The target is CspLA, a bacterial cold shock-like protein. Its binding site is a patch of strands rich in aromatic side chains, bordered by loops that carry a lysine and an arginine.

Target sequence: MNKGTVKWFNADKGFGFITGEDGNDVFAHFSAIQGEGFKSLDEGQAVTFDVEEGQRGLQASNIVKD

Starting antibody Fv: VH: QVQLQQSGPRLVRPSQTLSLTCAISGDSVTSLYYWWSWIRQSPSRGLEWLGRTLLLFLQFNDYAVSVKSRITVNPDTSRNQFTLQLNSVTPEDTALYYCARDDTRRSYRYSYLGYWGQGTLVTVSS VL: QSALTQPASVSGSPGQSITISCTGTSSDVDGYVGFSWYQQHPDKAPKVLLYENSKRPSGVSSRFSGSKSGNTASLTISGLQAEDQADYHCSSVIDDDIRVFGGGTKLTVL

This is the structural model for those sequences.
């Protein structure tokens, strides 16, 4: 489980980036956000998440808002 | 090492479609981190950003207002490249065209063009 | 009319410092936050010199520095050298997704 802060999130396009505590930028898709209701993130919001590393880059999963 | 290699015709007739290709090495057109942009340069208008593409779960495009009705930018995953198509060209579309890698990871407002192709001079003339 | 205004030309002597300004003229309150600067020698593609107002990519000399105040970005070149003679372009984003460029500044080293 990683902790980080939402760097930016574009609600219309459904994606953005989280900065982890290690300083890495991690791609965040709206479908990775846990919980009910409208799936979006706010700049500066604290989150916990898992990191998946692939050929396309680092991607967040299981994103939980604090 | 990231490199962007451009190709395409240098002469296009008025009313036809200008088509250019930018091949990517050292990176992927499907990268989660980067948009892929086209820019042109002319003596009368200087550098002019035309548009960009990002291929994620969907293809996203942003286009400059001045060309929005005529432009298409597409990724090509099989060849690891992206293309520019500009329809209905006139002599005013004569310019030196560049492709570039567009880094929006900090934010859209802090984005920058970190790597550029070599440039392709396209002349629109009868 | 360009959304970013740069002086058309500046000049300086070797060893001096010069500053090139870049001012946003649009009333977009959400624009002009992040500026980038591109150096272009004759017959060459532009090369990123500064990004995020003041950050230098690897390989760019510390003689190049940048700052921002309001809608105005500044590029400062200290210890001017002959190879600094080039065109310099500023760029920023408006409306969150439209990139704009200044008209460019030709630097002459006398």
């Amino acid at each position: 489980m990683n902790k980080g802060t939402v760097k930016w999130f574009n609600a219309d396009k459904g994606f953005g980036f989280i900065t982890g505590e290690d300083g890495n930028d991690v791609f965040a898709h709206f479908s990775a956000i846990q919980g009910e209701g409208f799936k979006s993130l706010d700049e500066g919001q604290a989150v916990t998440f898992d990191v998946e590393e692939g050929q396309r880059g680092l991607q967040a999963s299981n994103i939980v808002k604090d | 090492q990231v490199q962007l290699q451009q190709s395409g015709p240098r002469l296009v007739r008025p009313s036809q479609t200008l088509s250019l290709t930018c091949a990517i090495s050292g990176d992927s057109v499907t990268s989660l981190y980067y948009w892929w942009s086209w820019i042109r340069q002319s003596p009368s208008r200087g550098l002019e950003w035309l548009g960009r593409t990002l291929l994620l779960f969907l293809q996203f495009n942003d286009y400059a207002v001045s060309v929005k009705s005529r432009i298409t930018v597409n990724p090509d995953t099989s060849r690891n490249q992206f293309t520019l198509q500009l329809n209905s060209v006139t002599p005013e579309d004569t310019a030196l065209y560049y492709c570039a890698r567009d880094d929006t990871r900090r934010s859209y407002r802090y984005s920058y063009l970190g790597y550029w192709g070599q440039g392709t001079l396209v002349t629109v003339s009868s | 009319q360009s959304a970013l205004t740069q002086p058309a030309s500046v000049s300086g002597s070797p060893g001096q410092s010069i500053t090139i300004s870049c001012t946003g003229t649009s009333s977009d309150v959400d624009g002009y936050v992040g500026f980038s600067w591109y150096q272009q020698h004759p017959d060459k593609a532009p090369k990123v010199l500064l990004y995020e107002n003041s950050k230098r990519p690897s390989g760019v000399s510390s003689r190049f520095s940048g700052s921002k105040s309001g809608n105005t970005a500044s590029l400062t070149i200290s210890g001017l050298q002959a190879e600094d003679q080039a065109d310099y372009h500023c760029s920023s984003v408006i409306d969150d997704d439209i990139r704009v460029f200044g008209g460019g500044t030709k630097l002459t080293v006398l």

The complexes described here are models, and every outcome is computed from them rather than measured. Numbering runs sequentially along each chain, not by an antibody scheme.

The starting antibody meets the site through its heavy chain. CDR-H1 lies against the target's Phe17, Phe27 and Arg56 to Leu58, CDR-H2 covers the area around Phe15 and His29, and CDR-H3 reaches Trp8.

What does heavy-chain L56W do in CDR-H2? It is predicted to be harmful relative to the start. Leucine rests on the target's Phe15 and Phe27, whereas tryptophan leaves Phe15 for His29 and a hydrogen bond to Gln59. Heavy-chain Phe57 loses its own contact with that histidine, suggesting that the larger ring displaces a neighbor.

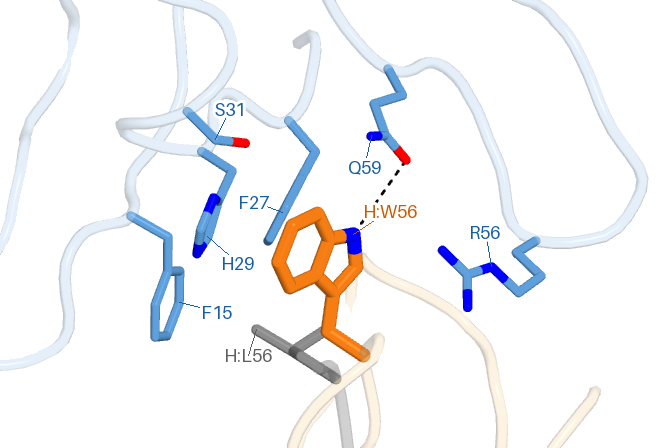
Heavy-chain L56W is shown with the old side chain gray, the new one orange and target residues, including Phe15, Phe27, His29 and Gln59, blue. Throughout, dashed lines are the polar contacts of just the one model drawn; the text counts only contacts that most of the models share.

How does heavy-chain S31R fare in CDR-H1? The calculation disfavors it. Serine only grazes the target's Arg56, while arginine hydrogen-bonds to the backbone of Gln55. However, heavy-chain Leu32 comes away from the target's Gly57, which may cost more than the new bond returns.

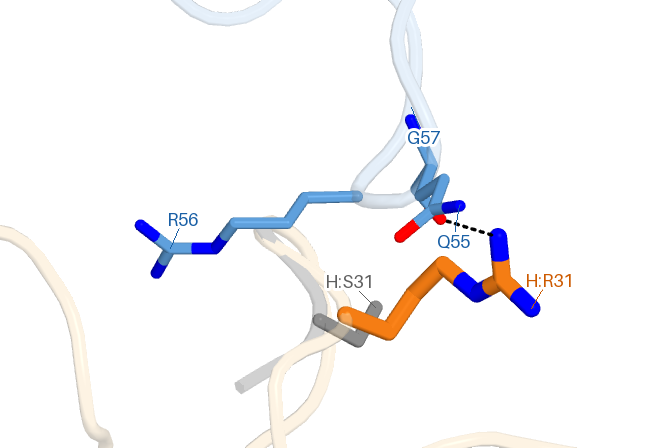
Heavy-chain S31R is shown with target Gln55, Arg56 and Gly57.

What happens when heavy-chain S31E, Y33K and T104L are combined? They are predicted to be very harmful, and the design cannot be placed reliably. Originally, heavy-chain Tyr33 touches the target's Phe17 and Gly57 and bonds to the Leu58 backbone, while heavy-chain Thr104 makes a backbone hydrogen bond to target Trp8. Losing the tyrosine may matter, but its effect is not isolated.

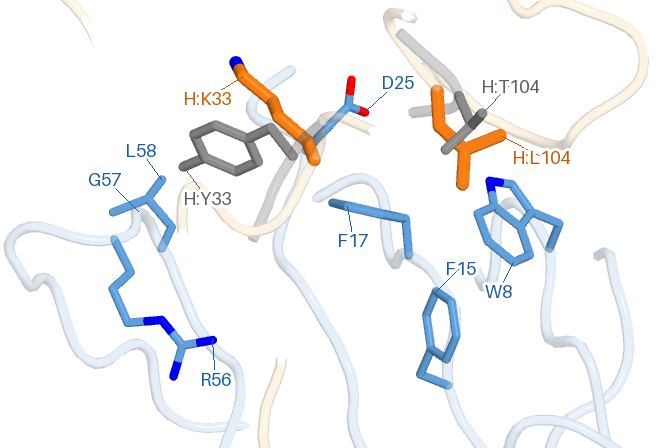
Heavy-chain Y33K and T104L are laid onto the earlier design's pose, near target Trp8, Phe17 and Leu58.

What about heavy-chain L56D alone? It is computed to be strongly unfavorable. No dependable pose emerges, but a charged carboxylate is probably a poor substitute for leucine against the target's nonpolar Phe15 and Phe27.

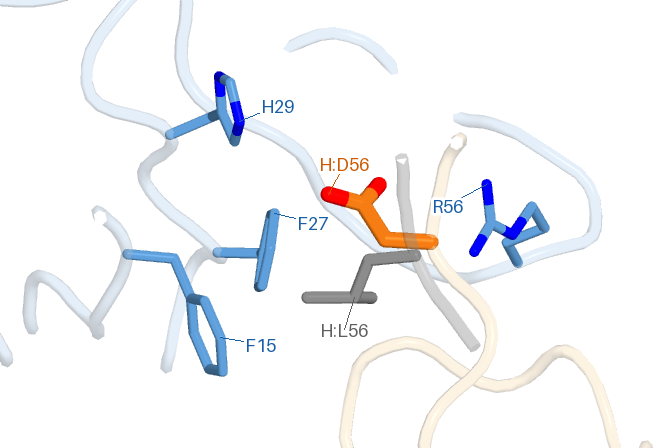
Heavy-chain L56D is shown with target Phe15 and Phe27.

How do heavy-chain L32Q, F57L and R105P fare together? They are predicted to destabilize the complex greatly, leaving its geometry uncertain. The original leucine meets the target's Phe27, Arg56 and Gly57, the phenylalanine meets His29, and the arginine meets Trp8 and Phe17. Proline restricts the backbone and lacks an amide hydrogen, though any of the replacements could be responsible.

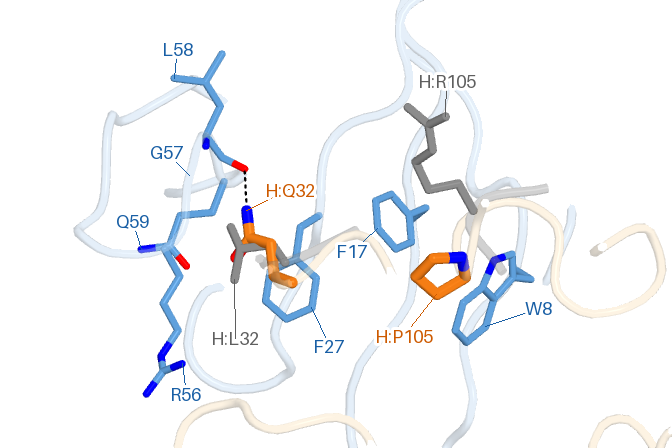
Heavy-chain L32Q and R105P are shown with target Trp8, Phe17, Phe27 and Arg56.

What follows from heavy-chain L32D, F60P and T104I? The calculation strongly disfavors them and gives no trustworthy pose. The design puts a charge where leucine covers the target's Phe27 and removes an aromatic ring from beside Lys13 and Phe15, both plausible costs.

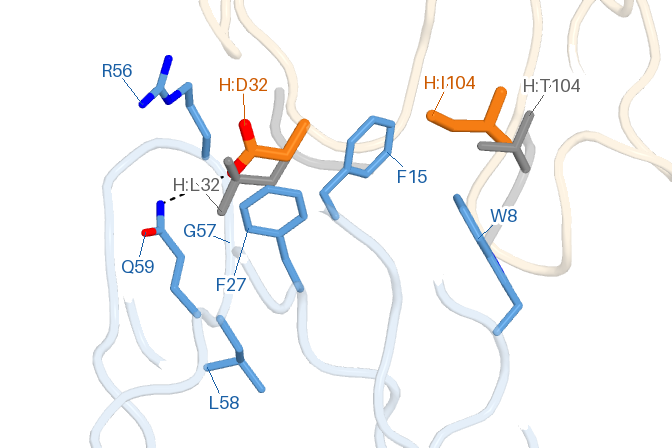
Heavy-chain L32D and T104I are shown with target Trp8, Phe15 and Phe27.

What does heavy-chain Y108P do in CDR-H3? It is predicted to stabilize the complex greatly, and this becomes the best design so far. Tyrosine touches the target's Trp8 and Lys13, while proline keeps only Trp8. The contacts do not explain the gain, but proline may hold the loop in a suitable shape.

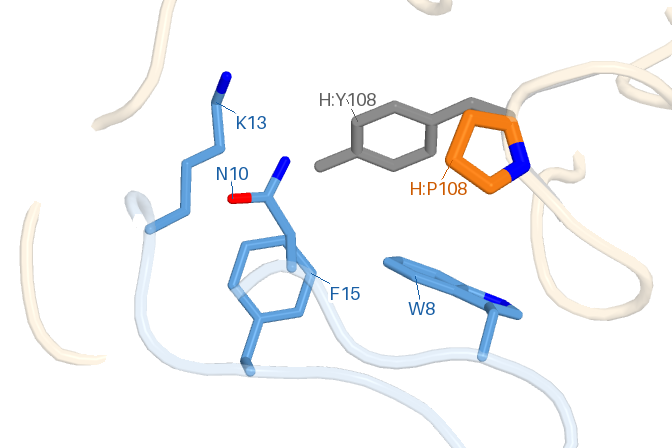
Heavy-chain Y108P is shown with target Trp8 and Lys13.

Building on that design, what do heavy-chain T30E and P108V do? They are computed to be strongly unfavorable. Glutamate retains threonine's backbone hydrogen bond to the target's Arg56 and adds packing there. Valine, however, loses proline's contact with target Trp8, as does neighboring heavy-chain Ser107. That retreat may outweigh the added packing.

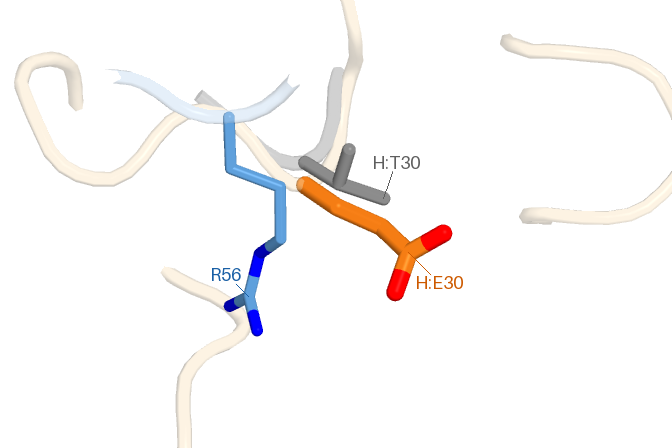
Heavy-chain T30E is shown with target Arg56.

How does heavy-chain L32R fare in CDR-H1? It is predicted to be very harmful. Arginine still lies against the target's Phe27 and Arg56, but exchanges leucine's backbone bond with Arg56 for a bond to the Leu58 backbone. Heavy-chain Tyr33 loses its hold on target Gly57 and Leu58, and heavy-chain Thr104 loses its bond to target Trp8. The long, charged side chain appears to compete with its neighbor.

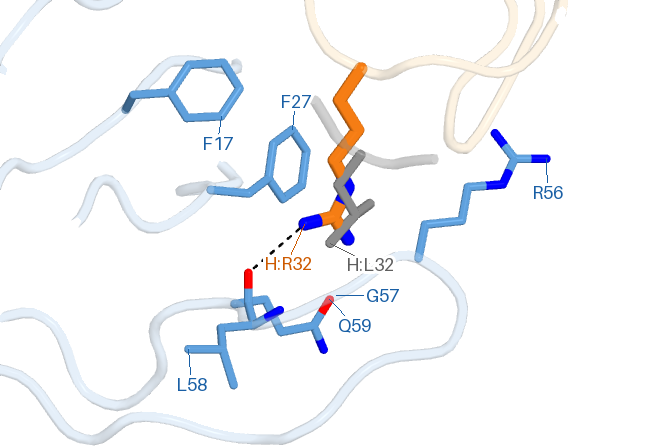
Heavy-chain L32R is shown with target Phe27, Arg56 and Leu58.

What happens with heavy-chain T104M, R106G and G114D, all in CDR-H3? The calculation favors them, and all are carried forward. Methionine keeps threonine's backbone bond to the target's Trp8 and also settles against Trp8, Phe15 and Phe17. Heavy-chain position 106 still only brushes the target, and 114 makes no lasting contact. A flexible nonpolar chain among aromatic rings is a plausible explanation, although methionine is not tested alone.

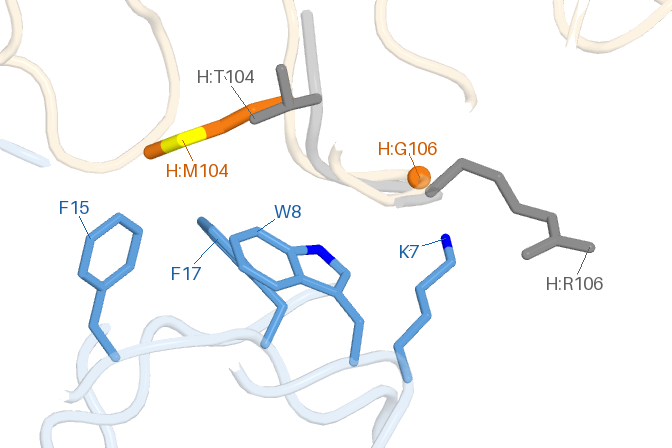
Heavy-chain T104M and R106G are shown with target Lys7, Trp8, Phe15 and Phe17.

What do heavy-chain T30D, R105D and S107V do to the best design so far? They are predicted to destabilize it greatly. Heavy-chain Asp30 gains a salt bridge to the target's Arg56, but Asp105 brings a negative charge close to target Asp25, where arginine offers a positive one. Valine also loosens serine's contact with target Trp8. Repulsion and poorer packing may override the salt bridge.

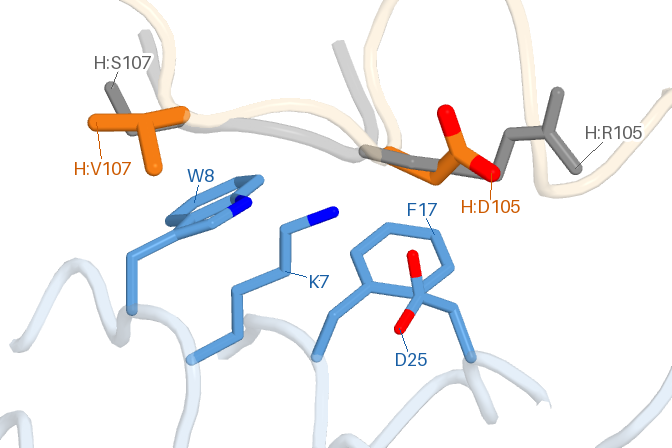
Heavy-chain R105D and S107V are shown with target Trp8, Phe17 and Asp25.

What about heavy-chain L55I, F60A and P108K? This design is strongly disfavored by the calculation. Isoleucine preserves the backbone bond to the target's Arg56, but alanine cannot reach Lys13 and Phe15 as phenylalanine does, and lysine gives up proline's contact with Trp8. Uncovering these surfaces probably contributes.

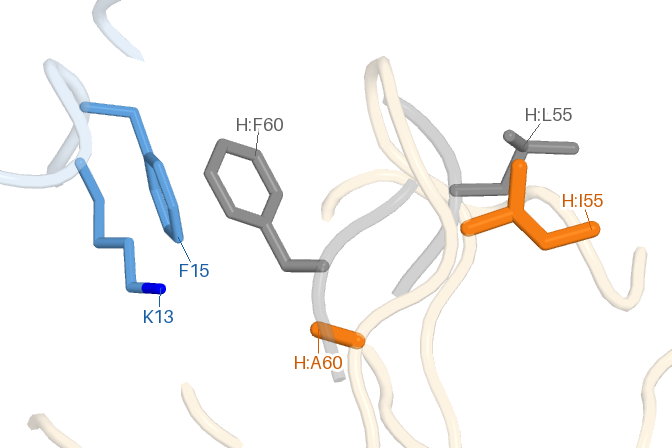
Heavy-chain F60A and L55I are shown with target Lys13 and Phe15.

How do heavy-chain L56E, F60D and S107V fare? They are computed to be strongly unfavorable. Glutamate abandons leucine's place on the target's Phe15 and Phe27, while aspartate forms a salt bridge with Lys13 but loses Phe15. Valine scarcely reaches target Trp8, and backbone bonds to target Arg56 disappear. A new charge pair seems poor compensation for the lost nonpolar cover.

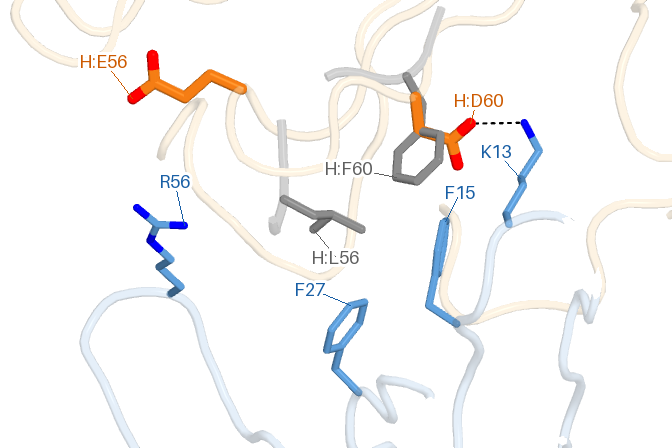
Heavy-chain F60D and L56E are shown with target Lys13, Phe15 and Phe27.

What follows from heavy-chain L55Y and S107G? They are predicted to be helpful, and both join the best design so far. Tyrosine retains leucine's backbone bond to the target's Arg56, and heavy-chain Leu56 gains one to the same residue. Glycine touches target Trp8 less than serine does. The benefit may come from a shift in the backbone, but neither replacement can be credited alone.

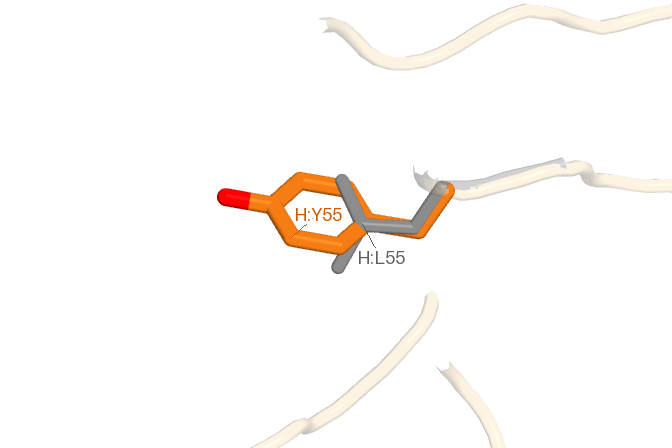
Heavy-chain L55Y is shown with no target residue close enough to be drawn.

What happens with heavy-chain S31N, L32Q and F57I? They are predicted to be very harmful. Asparagine remains as peripheral as serine. Glutamine loses leucine's contacts with the target's Gly57 and Gln59 and its backbone bond with Arg56, while isoleucine keeps target His29 but loses Phe15. Heavy-chain Tyr33 also switches its bond from target Leu58 to Asp25, suggesting that CDR-H1 is reseated.

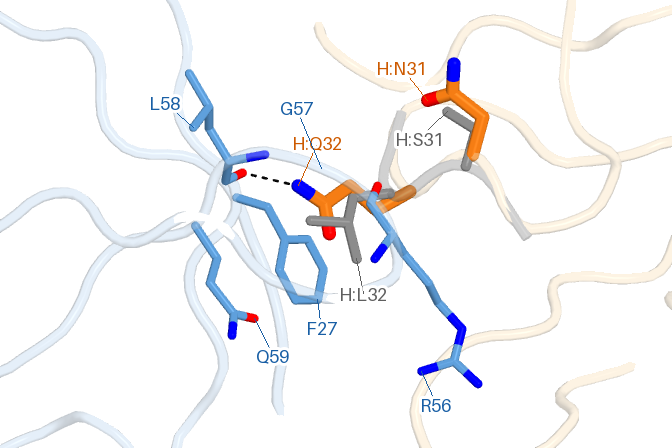
Heavy-chain L32Q and S31N are shown with target Phe27, Arg56, Gly57 and Gln59.

What does heavy-chain L32Q do alongside R105G and G107S? The combination is predicted to destabilize the complex greatly. Glutamine again covers less of the target than leucine, and glycine loses arginine's contacts with target Trp8, Phe17 and Asp25. The restored serine only grazes that tryptophan, and heavy-chain Met104 loses its bond to it. Both altered loops may share the cost.

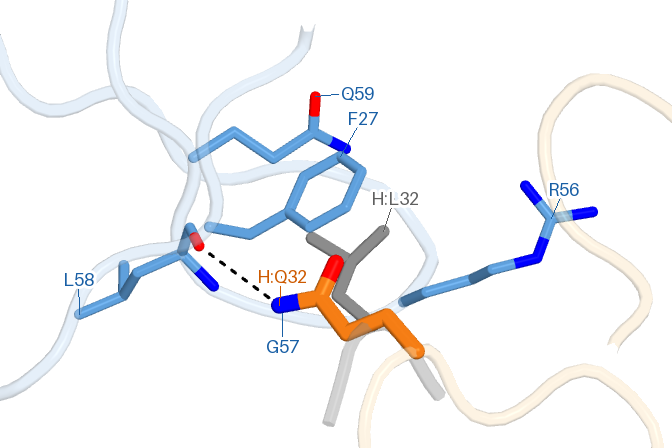
Heavy-chain L32Q is shown with target Phe27, Arg56 and Leu58.

How do heavy-chain L32M and R105Q fare? The calculation strongly disfavors them. Methionine reproduces leucine's contacts, and glutamine keeps arginine's contacts with the target's Trp8 and Phe17 but not Asp25. Removing the positive charge near that aspartate may matter, although a subtler misfit of methionine cannot be excluded.

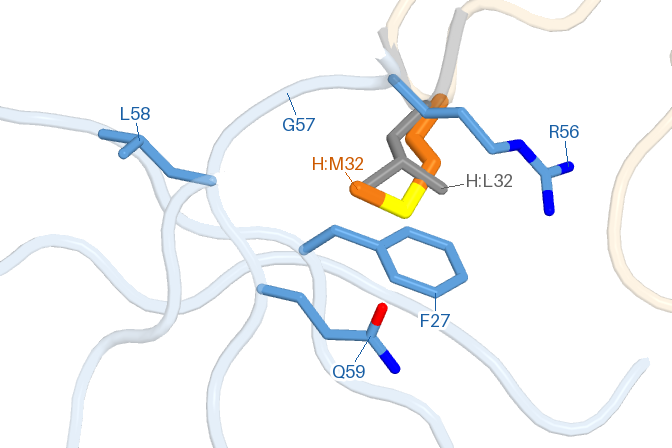
Heavy-chain L32M is shown with target Phe27, Arg56, Gly57 and Gln59.

The best design overall carries heavy-chain L55Y, T104M, R106G, S107G, Y108P and G114D, with the light-chain sequence unchanged. The calculation strongly favors it over the start and models its interface with confidence.

Final sequence: VH: QVQLQQSGPRLVRPSQTLSLTCAISGDSVTSLYYWWSWIRQSPSRGLEWLGRTLYLFLQFNDYAVSVKSRITVNPDTSRNQFTLQLNSVTPEDTALYYCARDDMRGGPRYSYLDYWGQGTLVTVSS VL: QSALTQPASVSGSPGQSITISCTGTSSDVDGYVGFSWYQQHPDKAPKVLLYENSKRPSGVSSRFSGSKSGNTASLTISGLQAEDQADYHCSSVIDDDIRVFGGGTKLTVL

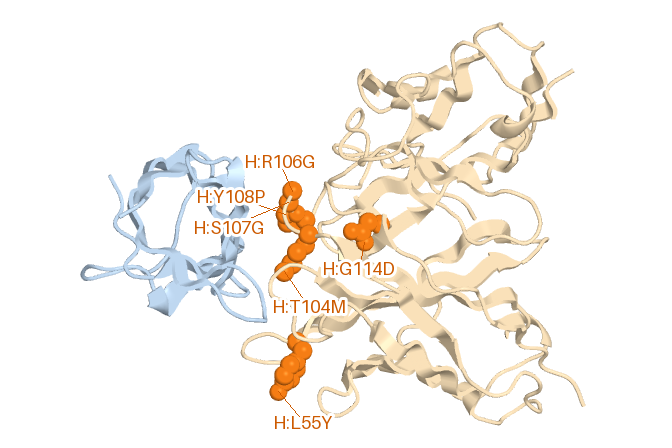
The whole final complex is shown with the target pale blue, the binder pale orange and the side chains that differ from the start as orange spheres.

The predictions favor a binder that covers the target's aromatic patch with well-fitted nonpolar side chains and keeps backbone hydrogen bonds to target Trp8 and Arg56. In CDR-H1, that means heavy-chain Leu32 and Tyr33 against the target's Phe17, Phe27 and Arg56 loop. In CDR-H2, heavy-chain Leu56, Phe57 and Phe60 cover target Phe15, Phe27 and His29. In CDR-H3, Pro108 beside target Trp8 has the clearest individual support, while a flexible nonpolar Met104 and a positive Arg105 near target Asp25 are supported only by combined replacements.

The predictions argue against arginine at heavy-chain position 31 or 32, and against a negative charge or a bulky tryptophan at 56. Designs with polar residues at heavy-chain position 32, or without the ring at 60 or the arginine at 105, also fare poorly. On this surface, a new hydrogen bond or salt bridge is not expected to make up for uncovering the aromatic patch.